Client: A tryptophan in a loop beside a helix marks this site on a bacterial RelE/ParE family toxin, the target for my nanobody.

Target: MQWRVAETRKVEKQLRRLPKNIQLIYRGLCDDIEQGGPTPFGWDSRPLKGYEDHYRITLAKKYRVIIHVVSPSIIVVKVAHRKDVYR

Starting nanobody: EVQLAESGGGLVEPGGSLRLSCAASGRLFRYYLMGWGRQAPGKQRELVATIFSPSVIKYVDSVKGRFTISRDNAKNTVYLQMNSLKPEDTAVYYCNAVDLLNPGAGNESWGQGTQVTVSS

Predicted complex (target, then binder):
Amino acid sequence: MQWRVAETRKVEKQLRRLPKNIQLIYRGLCDDIEQGGPTPFGWDSRPLKGYEDHYRITLAKKYRVIIHVVSPSIIVVKVAHRKDVYR
Amino acid sequence: EVQLAESGGGLVEPGGSLRLSCAASGRLFRYYLMGWGRQAPGKQRELVATIFSPSVIKYVDSVKGRFTISRDNAKNTVYLQMNSLKPEDTAVYYCNAVDLLNPGAGNESWGQGTQVTVSS
Repeated sequence: MQWRVAETRKVEKQLRRLPKNIQLIYRGLCDDIEQGGPTPFGWDSRPLKGYEDHYRITLAKKYRVIIHVVSPSIIVVKVAHRKDVYR
Repeated sequence: EVQLAESGGGLVEPGGSLRLSCAASGRLFRYYLMGWGRQAPGKQRELVATIFSPSVIKYVDSVKGRFTISRDNAKNTVYLQMNSLKPEDTAVYYCNAVDLLNPGAGNESWGQGTQVTVSS
């Protein structure tokens, strides 16, 4: 299955504010998602409670990535510190 | 702390090829920026290639097109395929790891090195 990751303009802005090491880790996550889908091997990815086709992925302990799966696309809808991700 | 074990060095003629391997121990390998450095006699050590993921790879100009870095996160291993070797590639090659999850002092590790000699 060929997966494609897409980002909204809002998420692009969120990414630019993150520390550089977190931005690099995020790019690695995107590569692994495109290869292995919404629950890529080696990442802590869990279904988002109360939402179908949404996953929460832990990024570098303190950050969270929320994705919406619209096969074959995976839409990144939020990237934030864990304290802010559900606002 | 990560421990690094290199292998695959040797003596090769100009134009030949070698494949270096580095086995990494430690937890959370996927969060390491992996790389290869080299140190020729009388010169400072230089990084020649780094990899975090397929879209996050860098090479120095002197090895572009000839060297290919890759990694296998399931095996905690990084590789350097060296093709079209030249005498100026002669050096001790070191595996390098930088912990991106825990930045700060002590986040970088180097292996013990493996000798690559390119001569006729």

Consultant: That is the target's Trp43, counting sequentially along each chain rather than by an antibody scheme. Mutations are always in the nanobody, and each candidate is built on the reference, the best design so far. All structures and outcomes here are computed, with no experiment behind them.

Client: Take Phe52Arg in CDR2. The phenylalanine rests on the target's Leu24, Ile25 and Gly28.

Consultant: It is predicted to be harmful, and no reliable pose emerges. A charged side chain probably suits this nonpolar helix face poorly.

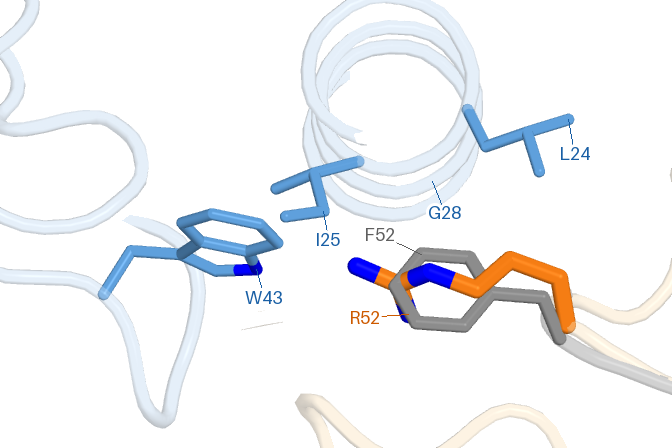
Phe52Arg overlaid on the reference pose near target Leu24, Ile25, Gly28 and Trp43, with the old side chain gray, the new orange and the target's residues blue. Here and below, any dashes link polar atoms that lie close in one sampled model; only those that persist from model to model count as bonds in the text.

Client: And Val56Ile? The valine only grazes the target's Leu24, Arg27 and Asp31.

Consultant: Predicted affinity rises, making this the reference. Isoleucine lies against target Arg27, its extra carbon apparently bridging a small gap.

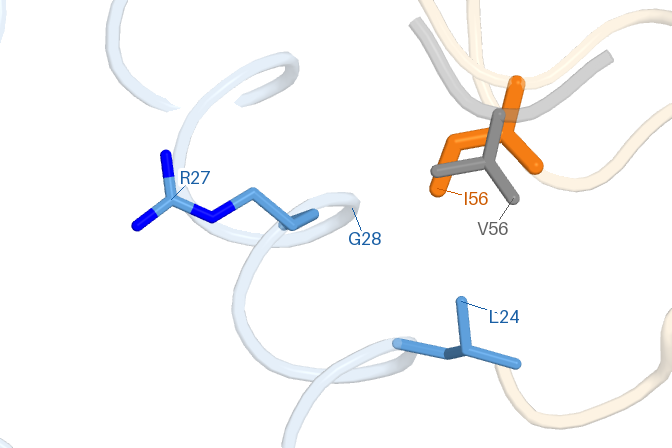
Val56Ile beside target Leu24, Arg27 and Gly28.

Client: What about Phe52Asp + Ser55Pro? Besides Phe52's helix contacts, Ser55 hydrogen-bonds to target Asp31 through backbone and side chain.

Consultant: The pair ranks far worse, with no dependable pose. Aspartate puts charge on a greasy patch, and proline has neither hydroxyl nor backbone NH to donate. Either could be responsible.

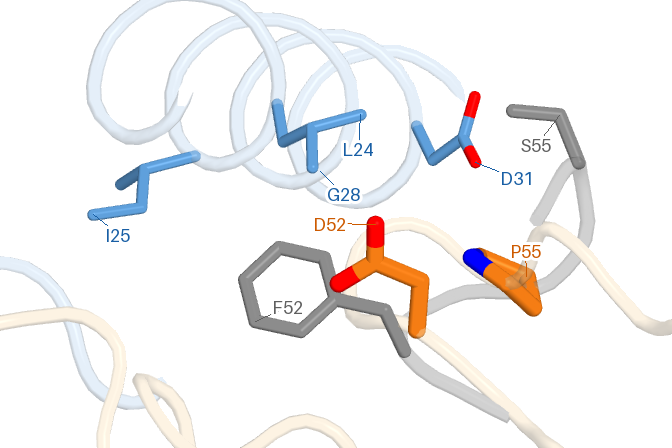
Phe52Asp + Ser55Pro overlaid on the reference pose near target Leu24, Ile25, Gly28 and Asp31.

Client: Phe52Gly + Ile56Val? These residues cover the target's Leu24, Ile25, Gly28 and Arg27.

Consultant: Predicted affinity falls sharply, and placement becomes uncertain. Valine alone makes a smaller difference, so losing the ring likely adds much of the damage.

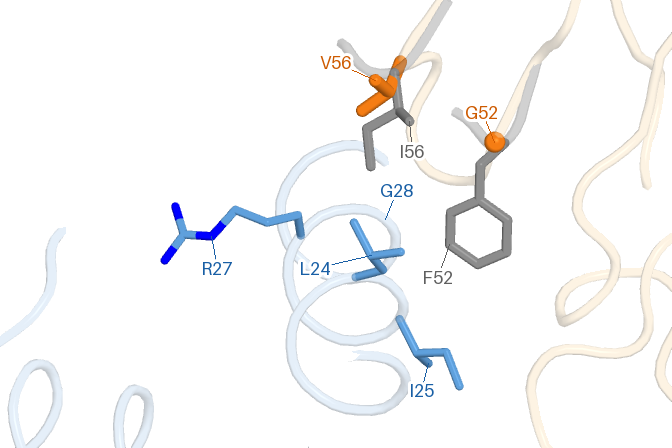
Phe52Gly + Ile56Val overlaid on the reference pose near target Leu24, Ile25, Arg27 and Gly28.

Client: How about Pro54Arg + Val98Asn + Leu101Ile? Pro54 touches target Asp31. In CDR3, Val98 has no lasting contact, and Leu101 meets target Ala60 and Lys61.

Consultant: This is expected to enhance affinity greatly, and all three carry forward. Arg54 brushes target Asp31 and Gln35, Asn98 stays off the target, and Ile101 keeps only Ala60. Positive charge near an acidic patch may help, but these contacts don't explain so large a gain.

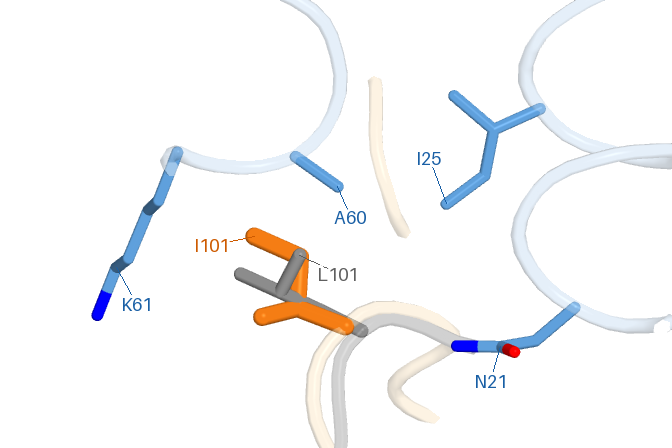
Leu101Ile with target Asn21, Ile25, Ala60 and Lys61.

Client: Ile56Tyr? The isoleucine now sits against the target's Leu24 and Arg27.

Consultant: That ranks worse. Tyrosine keeps Leu24, which the nanobody's Phe52 also reaches, but loses Arg27. Isoleucine seems the better fit, between valine and a bulky ring in size.

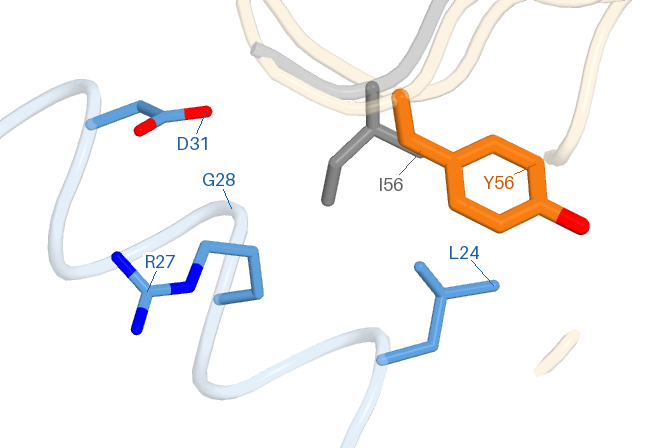
Ile56Tyr near target Leu24, Arg27, Gly28 and Asp31.

Client: Consider Arg30His + Ser53His. Arg30, in CDR1, forms a salt bridge with target Asp32 and leans on Trp43. Ser53 hydrogen-bonds to target Asp31.

Consultant: Together they are predicted to be very harmful, leaving no credible pose. Histidine is shorter than arginine and mostly neutral, yet much bulkier than serine, so both positions may suffer.

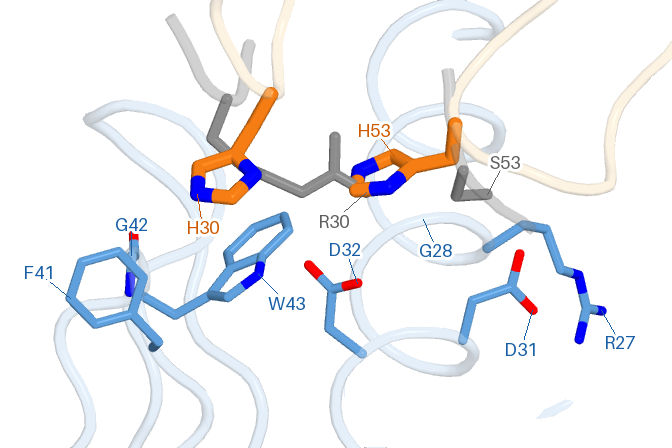
Arg30His + Ser53His among target Arg27, Gly28, Asp31, Asp32, Phe41, Gly42 and Trp43.

Client: What does Arg30Lys do to that hold on target Asp32 and Trp43?

Consultant: Predicted affinity falls steeply. Lysine still touches Trp43 and hydrogen-bonds to the target's Gly42 backbone, but the salt bridge is gone. Charge alone appears insufficient: arginine's reach and flat guanidinium group probably let it engage aspartate and tryptophan together.

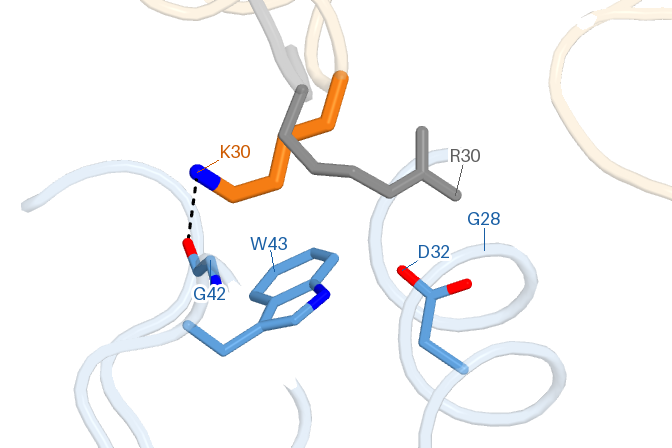
Arg30Lys with target Gly28, Asp32, Gly42 and Trp43.

Client: Phe52Asn + Pro103Ser? Phe52 covers target Ile25 and Gly28, while Pro103 touches target Asn21.

Consultant: This candidate ranks much worse, and its pose is unresolved. Asparagine offers little nonpolar surface and serine may loosen CDR3, though their effects can't be separated.

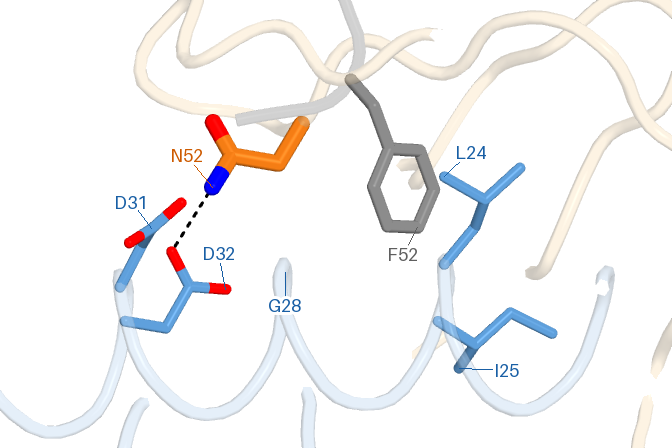
Phe52Asn near target Leu24, Ile25, Gly28, Asp31 and Asp32.

Client: Arg54Pro + Pro103Leu? Arg54 skims the target's Asp31 and Gln35, and Pro103 lies on its Asn21.

Consultant: Expect a large fall in predicted affinity. Pro54 contacts Asp31 and Leu103 retains Asn21, so the contacts offer little explanation. Lost charge or lost loop stiffness might matter.

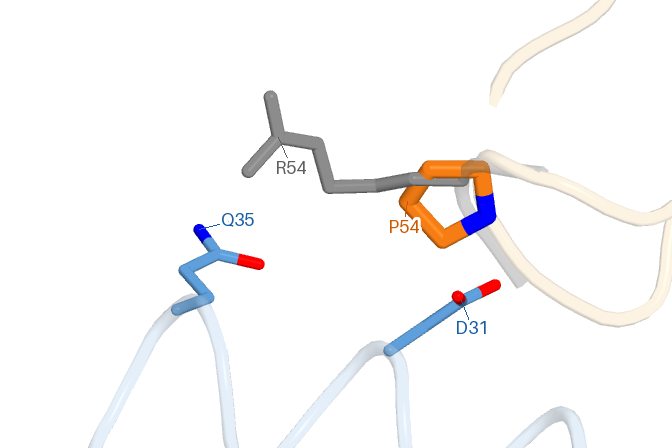
Arg54Pro beside target Asp31 and Gln35.

Client: Tyr32Arg + Arg54Pro + Ile101Leu? Tyr32 has no persistent contact, Arg54 lightly meets target Asp31 and Gln35, and Ile101 touches target Ala60.

Consultant: The combination is expected to reduce affinity. Arg32 stays clear of the target, Pro54 rests on Asp31 and Leu101 on Ala60. Undoing part of the earlier triple mutation may be the cost, but nothing is isolated.

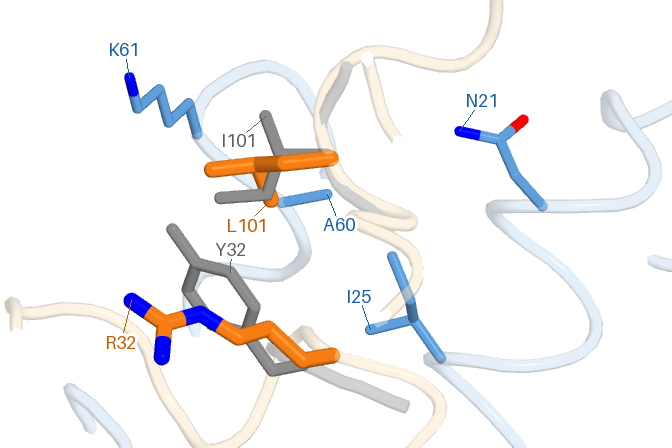
Tyr32Arg and Ile101Leu with target Asn21, Ile25, Ala60 and Lys61.

Client: Ser53Thr, where serine hydrogen-bonds to target Asp31?

Consultant: It ranks far worse. Threonine keeps that bond and touches target Gly28, but the neighbors shift. The nanobody's Arg30 gains bonds to the target's Phe41 and Gly42 backbone, while its Tyr31 loses a bond to target Ala60 and its Ala74 leaves Phe41. The added methyl probably crowds a tight spot.

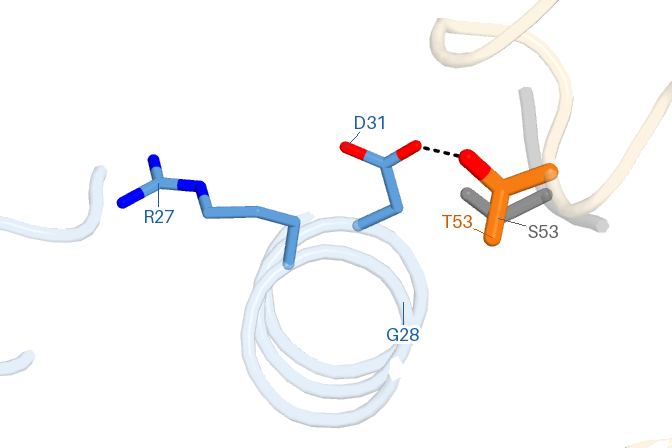
Ser53Thr beside target Arg27, Gly28 and Asp31.

Client: Arg30Pro + Phe52Thr + Ser53Gly? On the target, the originals engage Asp32 and Trp43, Ile25 and Gly28, and Asp31, respectively.

Consultant: Those are predicted to be severely harmful, with no settled pose. Removing a salt bridge, a ring and a hydroxyl together plausibly leaves too little to anchor the nanobody.

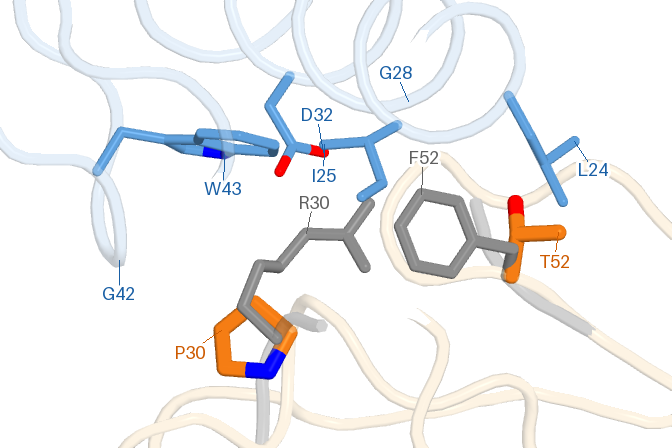
Arg30Pro and Phe52Thr overlaid on the reference pose near target Leu24, Ile25, Gly28, Asp32, Gly42 and Trp43.

Client: Ser53Arg + Ile101Leu + Pro103Arg? These positions contact the target's Asp31, Ala60 and Asn21, in that order.

Consultant: Predicted affinity falls a long way, and no trustworthy pose remains. Arginine could pair with aspartate in principle, but position 53 may lack room. The CDR3 mutations could also contribute.

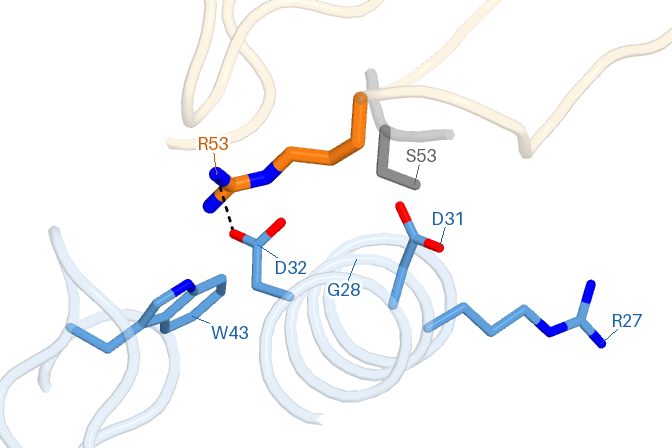
Ser53Arg among target Arg27, Gly28, Asp31, Asp32 and Trp43.

Client: Phe52Leu + Ser55Lys + Leu100Ile? Phe52 covers target Ile25 and Gly28, and Ser55 bonds to Asp31. Leu100 lies on target Leu24 and Ile25, its backbone bonding to Asn21.

Consultant: The set ranks much worse. Lys55 gains a salt bridge to target Glu34 but keeps only the backbone bond to Asp31. Leu52 touches just Leu24, which Ile100 loses. The new charge pair apparently cannot offset the altered packing and missing hydroxyl.

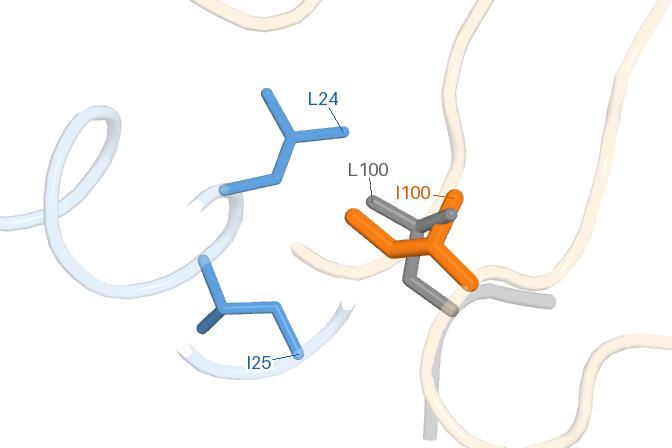
Leu100Ile against target Leu24 and Ile25.

Client: Ser53Arg + Arg54Asn + Leu100Val? Ser53 bonds to target Asp31, Arg54 grazes Asp31 and Gln35, and Leu100 meets Asn21, Leu24 and Ile25.

Consultant: They are expected to reduce affinity strongly, and the placement is unreliable. Crowding at 53, lost charge at 54 and shorter reach at 100 are all possible causes.

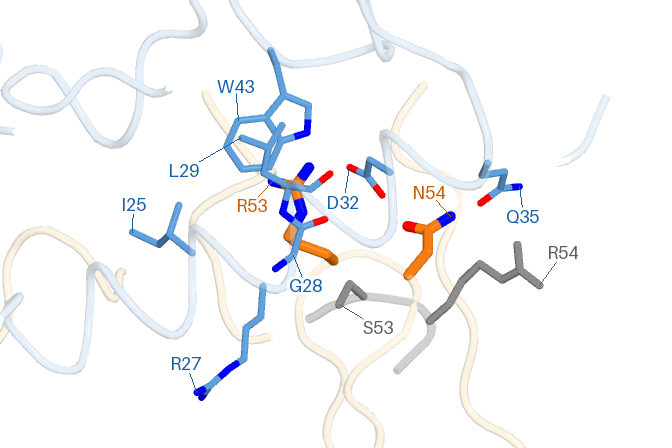
Ser53Arg and Arg54Asn overlaid on the reference pose near target Ile25, Arg27, Gly28, Leu29, Asp32, Gln35 and Trp43.

Client: Ser55Gly + Ile56Val? The serine bonds to target Asp31, and the isoleucine contacts target Leu24 and Arg27.

Consultant: This ranks far below the reference, without a convincing pose. Glycine removes the hydroxyl and may make CDR2 floppier, likely compounding valine's weaker packing.

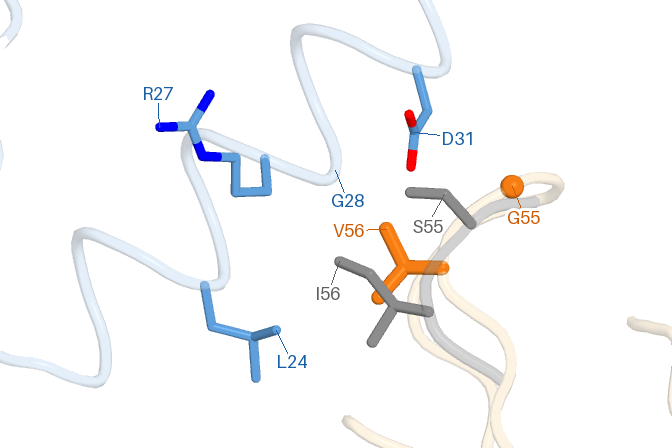
Ser55Gly + Ile56Val near target Leu24, Arg27, Gly28 and Asp31.

Client: Ser53Asp + Arg54Ser + Leu100Tyr? The first two positions face target Asp31, and Leu100 spans target Asn21, Leu24 and Ile25.

Consultant: Predicted affinity falls heavily, and no clear pose forms. Asp53 could repel Asp31 just as a neighboring positive charge disappears, and tyrosine may be too large for leucine's place.

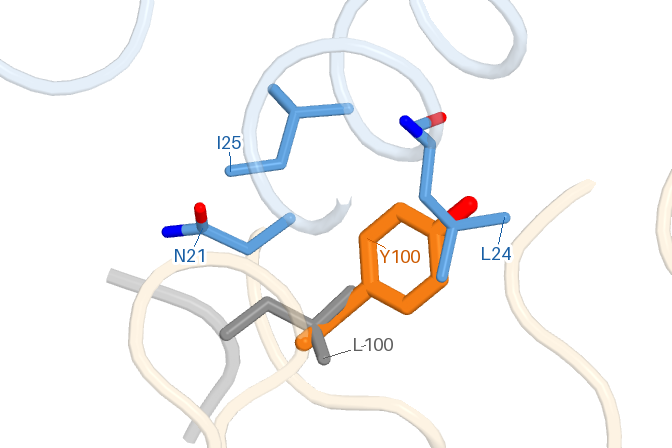
Leu100Tyr overlaid on the reference pose near target Asn21, Leu24 and Ile25.

Client: Tyr32Arg + Ser55Thr? Tyr32 makes no regular contact, and Ser55 hydrogen-bonds to target Asp31.

Consultant: The pair is predicted to be helpful and becomes the reference. Thr55 preserves the backbone and side-chain bonds while also nestling against Asp31, and the nanobody's Ile101 gains a backbone bond to target Asn21. Arg32 remains out of contact. Threonine's added packing is a plausible reason, though neither mutation appears alone.

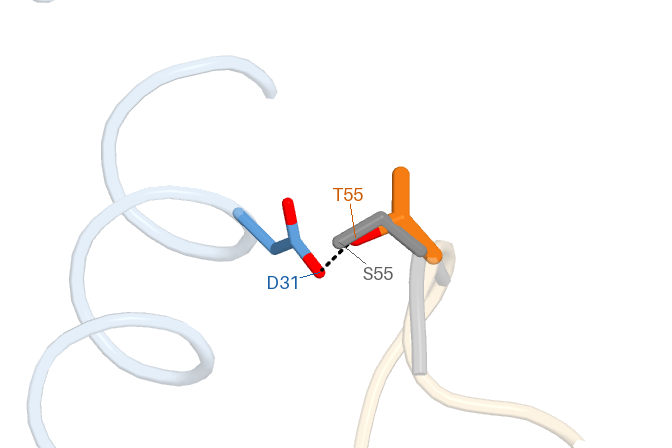
Ser55Thr beside target Asp31.

Client: Which design is best overall?

Consultant: That one, carrying Tyr32Arg + Pro54Arg + Ser55Thr + Val56Ile + Val98Asn + Leu101Ile. It ranks far better than the start, with a confidently modelled interface.

Final nanobody: EVQLAESGGGLVEPGGSLRLSCAASGRLFRYRLMGWGRQAPGKQRELVATIFSRTIIKYVDSVKGRFTISRDNAKNTVYLQMNSLKPEDTAVYYCNANDLINPGAGNESWGQGTQVTVSS

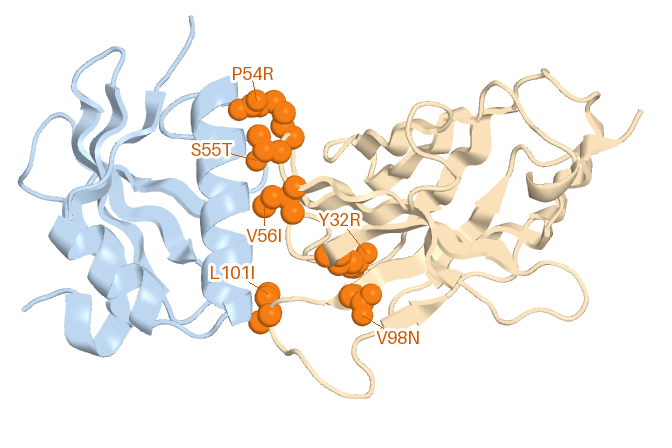
The final complex, with the target pale blue, the nanobody pale orange and mutated side chains as orange spheres.

Client: So what does this target want from a binder?

Consultant: The predictions favor nonpolar cover for the target's Leu24, Ile25 and Gly28, supplied by Phe52, Ile56 and Leu100, with Ile56 also reaching Arg27. For the target's acidic residues, they favor Arg30 linking Asp32 and Trp43, and small hydroxyl side chains at Asp31: serine at 53, threonine or serine at 55. Arg54 adds a salt bridge to target Glu34 in the final model.

Around that core, the nanobody's Tyr31 bonds to the target's Thr58 and Ala60 backbone, its residues 100 and 101 bond to Asn21, and its framework Asn73 and Ala74 touch Phe41, though those contributions are not isolated.

The predictions argue against replacing Phe52, swapping Arg30 even for lysine, enlarging Ser53 or putting tyrosine at 56. Every candidate lacking a hydroxyl at 55 also ranks far worse, although each carries other mutations.